Design review of a minibinder against a bacterial DUF2141 domain-containing protein

The surface that the binder covers on its target, a bacterial DUF2141 domain-containing protein, is made mostly of loops, with a methionine and a tyrosine contributed by strands. It offers a mixture of hydrophobic side chains, basic residues and exposed backbone. The binder is a 63-residue minibinder that meets this surface with two helices.

Target sequence: MNRLFSVFFLFCALTVQAQTPTSGSLEVEVAGVRNASGSLRASLYRPQDAFRKEAQAFRVLVVPAQSGKALLRFEDVPPGSYALMAYHDENASGKLDLRLGMFPLEGYGLSNNPAVFGPPAFADSAFDLPATGSRISVQLKY

Starting binder sequence: SEDEDEEEAEGLGMEFRNIMDIRREVLERGDEDMEEEMRKVRREMRKWLRRLRKFLRRVARKQ

Modelled complex:
């Protein structure tokens, strides 16, 4: 009896530690979230999509905001090349709020966390999603 | 169109933040490359101002 419980415990511990890649899943850790107000919005773009134009994104996820770090998951994403933008929609307006129509008022981040000059470009944020899935981290900056 | 102008304006604003973020990081690190990197930051800021002026003139003509 005790050996059966020990084997069960070990099996459960092994399954908990195993990374189980789900076909077509993209996990996104959004870090540096300043507070829990509003929502986090993540938009996923293919090379042919209009980068950072959310209305034309391939996929959009919206989750309640969570201070510090939050995990978002896109399901059933075909393998291929993508770029991702995430932002903290603190007032739940459904868009990145802008001062003077230009300057972001909310925290945002881009896949690969690029440190480049010039306007945000798909190529600087591009990553490959295999059929087995992937996990990326995006750092918000306010 | 108005949608294209809005997205270009947002892109210009994000570019400005990129320049300022890099500037901040260069100054905080303060290593032997700081002067060279600051020259690069200033050059990129001048380019950005030119793009901003071009954008604003184009938007003003549509009025």
């Amino acid at each position: 009896m005790n050996r059966l419980f020990s084997v069960f415990f070990l099996f459960c511990a092994l399954t908990v530690q195993a990374q189980t890649p789900t076909s077509g899943s993209l996990e996104v850790e959004v870090a540096g979230v300043r507070n829990a107000s509003g929502s986090l919005r993540a938009s996923l773009y293919r090379p042919q999509d209009a980068f950072r134009k959310e209305a034309q994104a391939f996929r959009v996820l919206v989750v309640p905001a969570q201070s510090g770090k939050a995990l978002l998951r896109f399901e059933d994403v075909p393998p291929g090349s993508y770029a991702l933008m995430a932002y903290h929609d603190e007032n739940a307006s459904g868009k990145l709020d802008l001062r003077l129509g230009m300057f972001p008022l909310e925290g945002y981040g881009l896949s690969n966390n690029p440190a480049v000059f010039g306007p945000p470009a798909f190529a600087d944020s591009a990553f490959d999603l295999p059929a087995t899935g992937s996990r990326i981290s995006v750092q918000l900056k306010y | 169109s108005e949608d294209e102008d809005e997205e270009e304006a947002e892109g210009l604003g994000m570019e400005f933040r990129n320049i300022m973020d890099i500037r901040r990081e260069v100054l905080e690190r303060g290593d032997e490359d700081m002067e060279e990197e600051m020259r690069k930051v200033r050059r990129e800021m001048r380019k950005w101002l030119r793009r901003l002026r071009k954008f604003l003139r184009r938007v003003a003509r549509k009025q």

In the starting design, the binder's first helix runs past target K53 and L98, sets its own M14 among target R52, M85, Y108 and P120, and continues along the target loop from V116 to P119. Both helices touch target M102, F103 and F117. Every structure here, like every gain, loss or lack of change, is a computational estimate rather than a measurement. Each variant is made from the working design, the best one so far, and is compared with it.

Variant 1. M to R at position 14, in the first helix, is predicted to weaken binding greatly. The binder's methionine lies among target R52, M85, Y108 and P120, and with arginine in its place the binder has no reliable modelled position on the target. A likely reason is that a charged group is costly to bury among largely nonpolar side chains, especially beside the positive charge of target R52. The working design keeps M14.

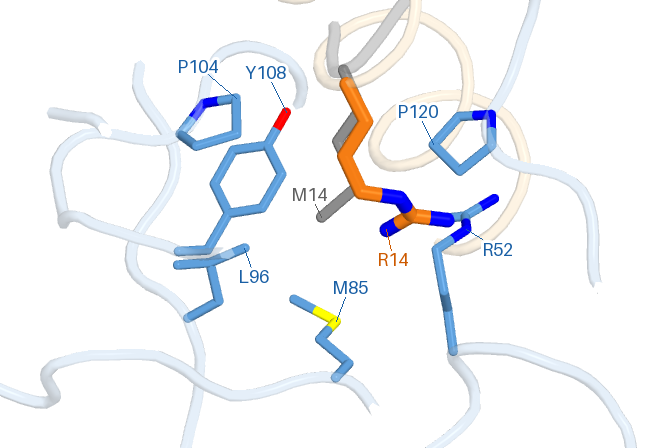
M to R at position 14, laid onto the earlier design's pose, with the old side chain in gray, the new one in orange, and target residues including R52, M85, Y108 and P120 in blue. The close-ups each come from a single predicted structure, whose polar contacts are dashed; some don't hold up in repeat predictions, and the text doesn't count them.

Variant 2. A to Y at position 9, also in the first helix, gives a much poorer predicted binder. The small alanine rests against target M102. The variant's placement is too uncertain to assign contacts to the tyrosine, but the helix may simply pass too close to this target loop to leave room for a ring. Alanine stays.

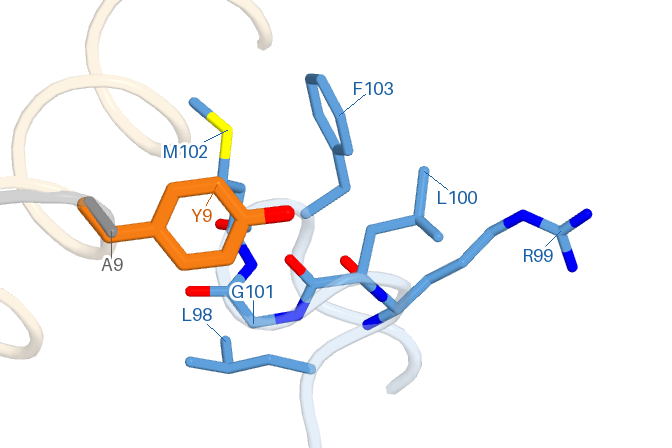
A to Y at position 9, superimposed on the earlier design's pose, beside target residues L98 through F103.

Variant 3. With F to I at position 16, in the first helix, the design is predicted to bind worse. Isoleucine still touches target F103, as phenylalanine does, but binder W48 loses its own contact with that ring, and binder N18 loses its hydrogen bond to the backbone of target G118. The shorter, branched side chain may be less able to hold together the aromatic cluster around target F103. The mutation is dropped.

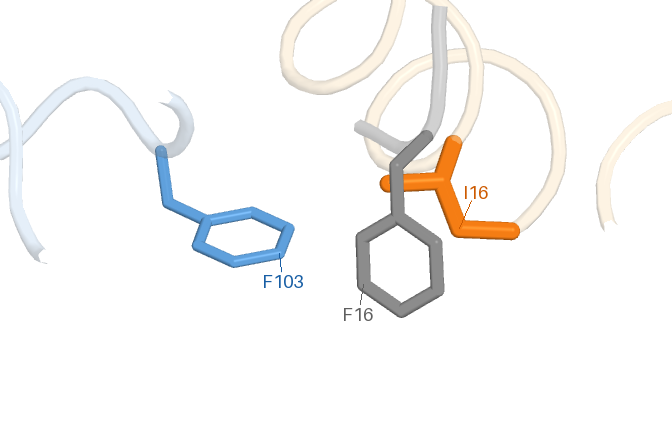
F to I at position 16, shown with target F103.

Variant 4. I to E at position 19, in the first helix, is predicted to be very harmful. The isoleucine only grazes target F117, yet the glutamate variant yields no dependable model of the complex. So slight a contact does not explain so large an effect. Perhaps the isoleucine supports the binder's own fold, or a charge is poorly tolerated at the edge of a hydrophobic contact. I19 remains in the binder.

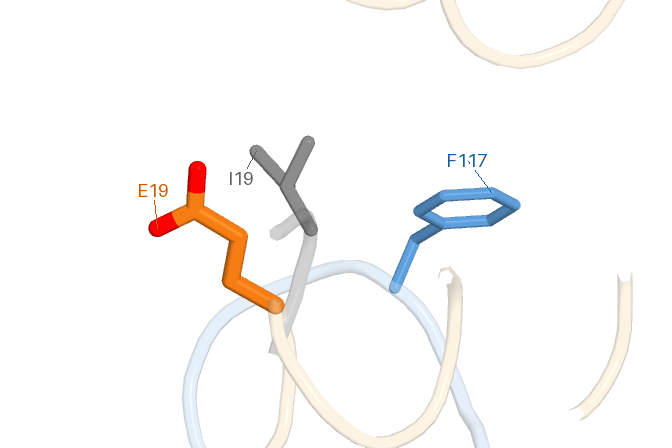
I to E at position 19, overlaid on the earlier design's pose, near target F117.

Variant 5. Two mutations in the first helix, E to D at position 15 and N to L at position 18, are together predicted to weaken binding sharply. In the working design, binder E15 lies against target G118 and P119, while binder N18 forms a hydrogen bond with the backbone of G118. The variant cannot be placed with confidence. Aspartate has a shorter reach than glutamate, and a leucine side chain cannot form hydrogen bonds, so either mutation could spoil the fit to this loop. Neither is kept.

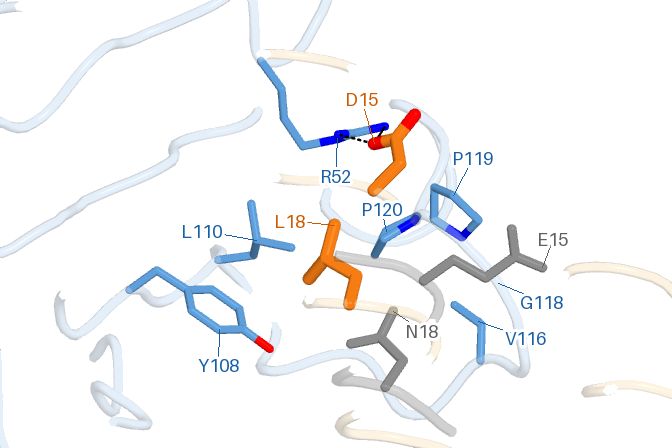
E to D at position 15 and N to L at position 18, with nearby target residues including V116, G118, P119 and P120.

Variant 6. E to W at position 44, in the second helix, makes a poorer predicted binder. Tryptophan touches target F117 as glutamate does, but contacts along the first helix shift. Binder I22 leaves target V116 and F117, and binder N18 moves its hydrogen bond from the backbone of target G118 to that of V116. Meanwhile binder M14 gains a backbone hydrogen bond to target Y108, and binder R17 settles against target P104. The bulky ring seems to change how the target loop sits against the helices, at a cost that the new contacts do not repay. E44 is retained.

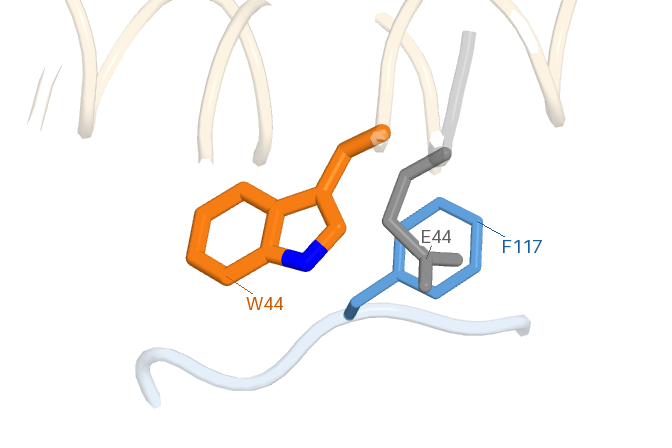
E to W at position 44, next to target F117.

Variant 7. Combining A to E at position 9 with K to L at position 40 gives a design predicted to bind far worse. Beforehand, A9 in the binder's first helix meets target M102, and K40 in its second meets target F117. Afterwards, no trustworthy arrangement emerges. Crowding at position 9 would agree with variant 2, but the effect cannot be separated from that of the leucine. Both mutations are discarded.

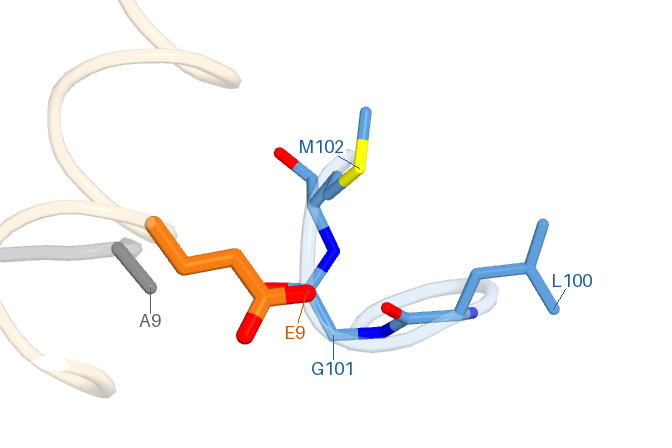
A to E at position 9, shown with target L100, G101 and M102.

Variant 8. E to F at position 10, in the first helix, is predicted to be harmless but no real help. Glutamate touches target L98, and phenylalanine reaches target L96 as well. An aromatic ring is a reasonable partner for these leucines, and the contacts do not show why the wider coverage brings no benefit. The starting sequence is still the working design.

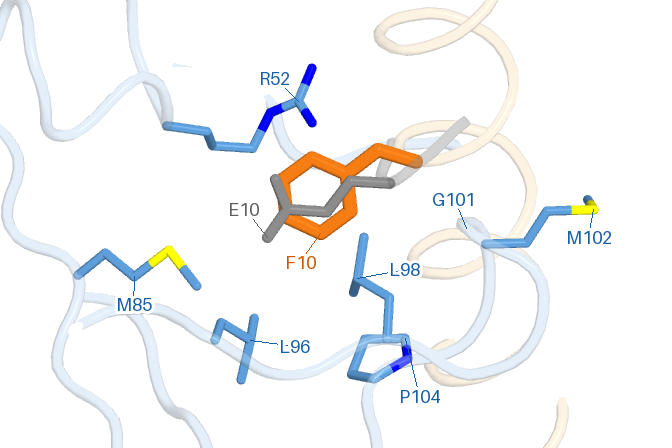
E to F at position 10, among target residues including R52, L96, L98 and M102.

Variant 9. L to V at position 52, in the second helix, is predicted to strengthen binding. Valine keeps the contact that leucine makes with target M102. Elsewhere, binder E10 gains a contact with target L96, and binder N18 loses its hydrogen bond to the backbone of target G118. A smaller hydrophobic side chain may let the binder settle more comfortably around the target methionine, though the contacts do not establish this. V52 enters the working design.

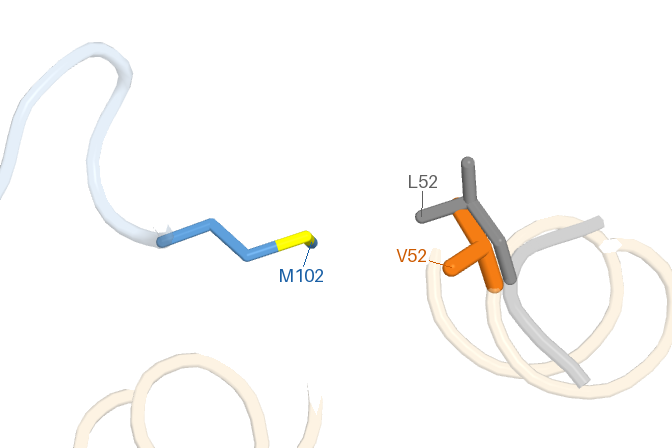
L to V at position 52, beside target M102.

Variant 10. E to M at position 44 produces a far poorer predicted binder. Methionine still lies against target F117, but along the binder's first helix E7 parts from target K53, E15 from target P119, and I19 from target F117. New hydrogen bonds link the backbone of binder M14 to target Y108, and binder R17 to the backbone of target E106. As with tryptophan, a large nonpolar side chain here appears to disturb the other helix, even though its chemistry suits the neighboring ring. The working design is unchanged.

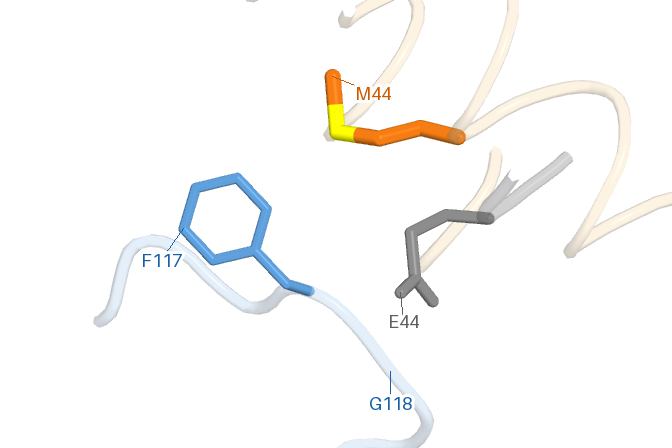
E to M at position 44, with target F117 and G118.

Variant 11. E to Y at position 7, early in the first helix, is predicted to be helpful. In the working design the glutamate rests against target K53. Tyrosine preserves that contact, extends it to target R52, and forms a hydrogen bond with the backbone of target F51. The benefit plausibly comes from its dual character: the ring can lie along the long stems of arginine and lysine, while the hydroxyl can pair with exposed loop backbone. Y7 is carried forward with V52.

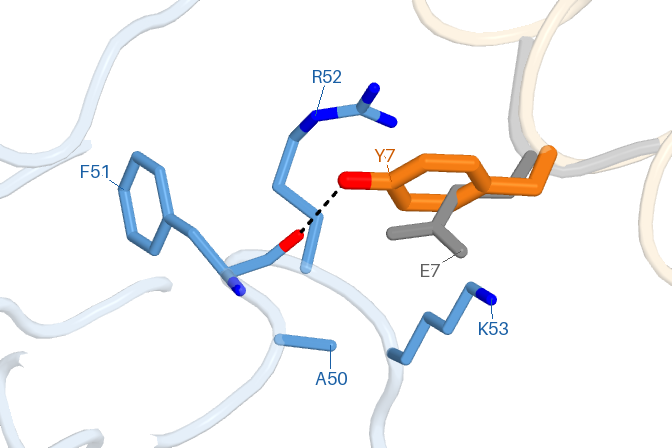
E to Y at position 7, alongside target A50, F51, R52 and K53.

Variant 12. With E to Q at position 15 and R to N at position 17, both in the first helix, the design is predicted to bind better. Binder Q15 stays against target G118 and P119 and adds a hydrogen bond to the backbone of target F117. At position 17, arginine forms hydrogen bonds with the backbones of target P104 and K141 and touches target Y108 and Y142, whereas asparagine forms a hydrogen bond with Y108. Binder N18 regains its bond to the backbone of target G118, while binder E6 loses a salt bridge to target K95 and binder I19 loses contact with target F117. Neutral amides can both donate and accept hydrogen bonds, which may suit this surface, but neither mutation can be credited alone. Both join the working design.

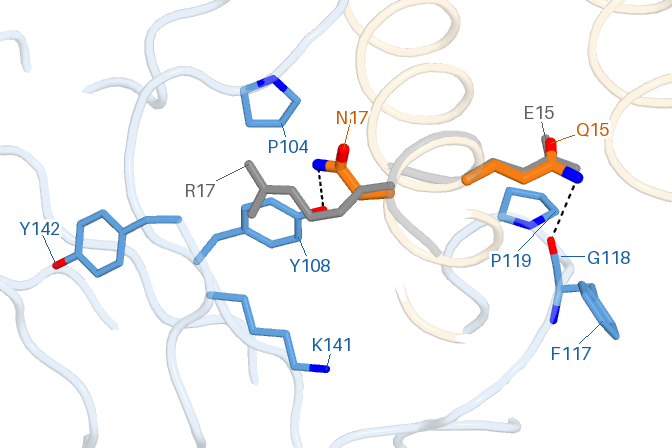
E to Q at position 15 and R to N at position 17, with target residues including P104, Y108, F117, G118 and K141.

Variant 13. R to K at position 58, late in the second helix, leaves predicted binding about the same. Neither side chain makes lasting contact with the target, and both are positively charged, so there is probably little for the interface to respond to. The working design keeps R58.

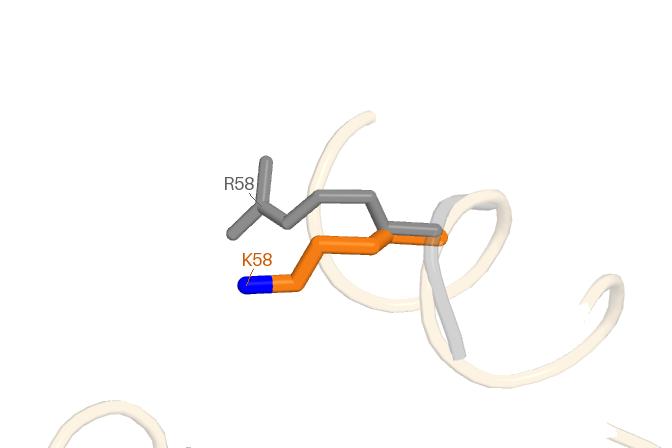
R to K at position 58, with no target residue close enough to be drawn.

Variant 14. E to R at position 25, in the first helix, and K to R at position 40, in the second, are predicted to be harmless as a pair, with no clear gain. Binder E25 has no consistent partner on the target, and its replacement brings a positive charge near target K141. At position 40, arginine leans on target F117 as lysine does. Each effect may be small, or a mild repulsion may cancel a mild gain. Neither mutation is adopted.

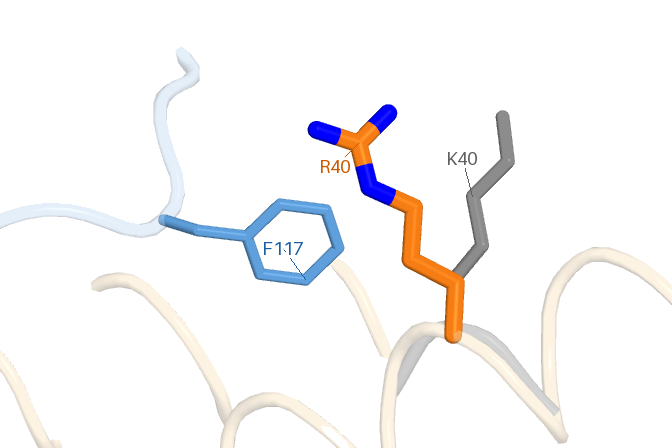
K to R at position 40, near target F117.

Variant 15. E to V at position 44 makes little difference to predicted binding. Valine takes over the glutamate's contact with target F117, so a negative charge does not seem essential here. Set beside tryptophan and methionine, it suggests that a nonpolar side chain is tolerated if it is compact, although each was tried in a different working design. E44 stays in place.

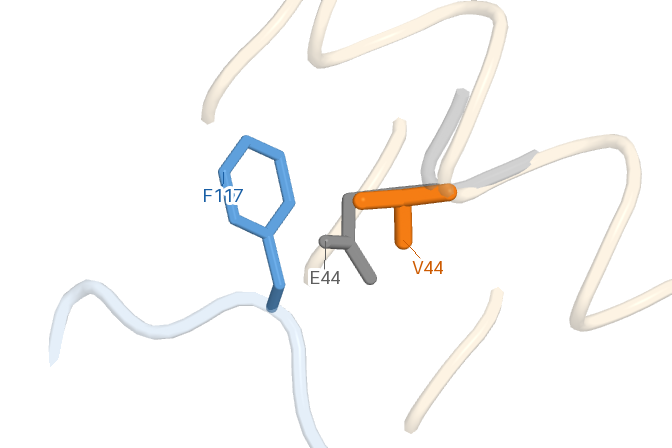
E to V at position 44, shown with target F117.

Variant 16. After M to F at position 14, the design is predicted to bind about as well as before. Phenylalanine keeps the methionine's contacts with target R52, M85, P104, Y108 and P120 and also reaches target L96. However, binder A9, L12 and V52 all lose touch with target M102. The site appears to accept a larger hydrophobic residue, in contrast to the arginine of variant 1, but any local gain may be offset by the losses around M102. The binder retains M14.

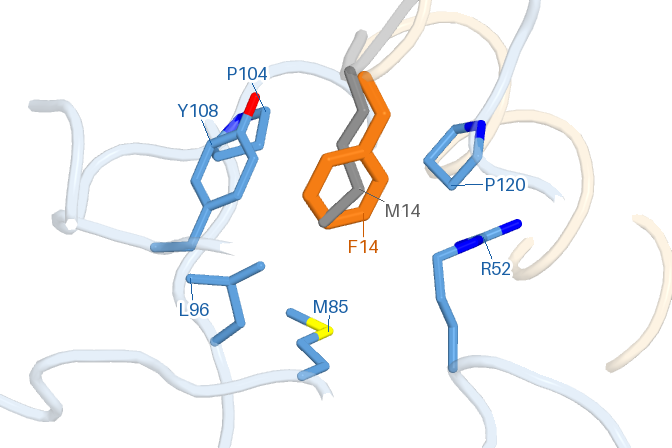
M to F at position 14, surrounded by target R52, M85, L96, P104, Y108 and P120.

The best design overall is variant 12, which carries E to Y at position 7, E to Q at position 15, R to N at position 17 and L to V at position 52. It is predicted to bind far better than the starting design, and its interface is modelled with confidence.

Final binder sequence: SEDEDEYEAEGLGMQFNNIMDIRREVLERGDEDMEEEMRKVRREMRKWLRRVRKFLRRVARKQ

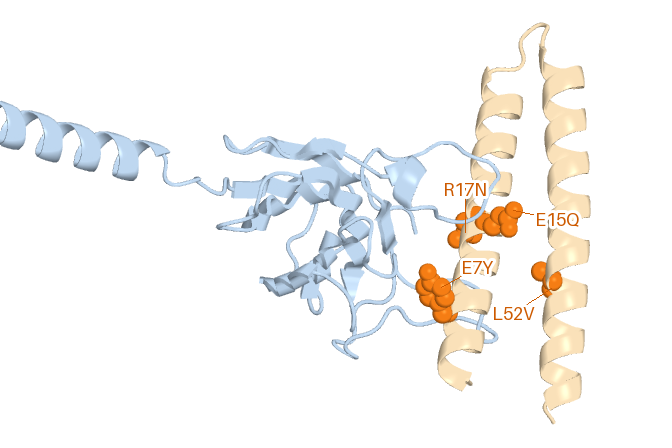
The whole final complex, with the target in pale blue, the binder in pale orange, and the side chains that differ from the start as orange spheres.

The predictions favor a binder with a hydrophobic residue at position 14, either methionine or phenylalanine, seated among target R52, M85, P104, Y108 and P120. Around target M102 they favor small side chains, with alanine at binder position 9 and valine over leucine at 52, while binder L12 and F55 complete that contact. Target F103 is met by binder F16 and W48, and phenylalanine is preferred to isoleucine at 16. Target F117 is met by binder I22, K40, V41 and E44, with valine an acceptable alternative at 44.

Around these nonpolar contacts, the predictions favor neutral side chains that form hydrogen bonds. Tyrosine at binder position 7 reaches the backbone of target F51. Glutamine at 15 and asparagine at 17, supported only as a pair, engage the backbone of target F117 and target Y108, respectively. Binder N18 bonds to the backbone of target G118, although variant 9 shows that predicted binding can improve without that bond.

The predictions argue against arginine at binder position 14, tyrosine at 9, glutamate in place of I19, and tryptophan or methionine at 44. They also disfavor aspartate at 15 combined with leucine at 18, and glutamate at 9 combined with leucine at 40. Extra hydrophobic contact alone, as at positions 10 and 14, brings no predicted gain, so each mutation is best judged by what it does across the whole interface.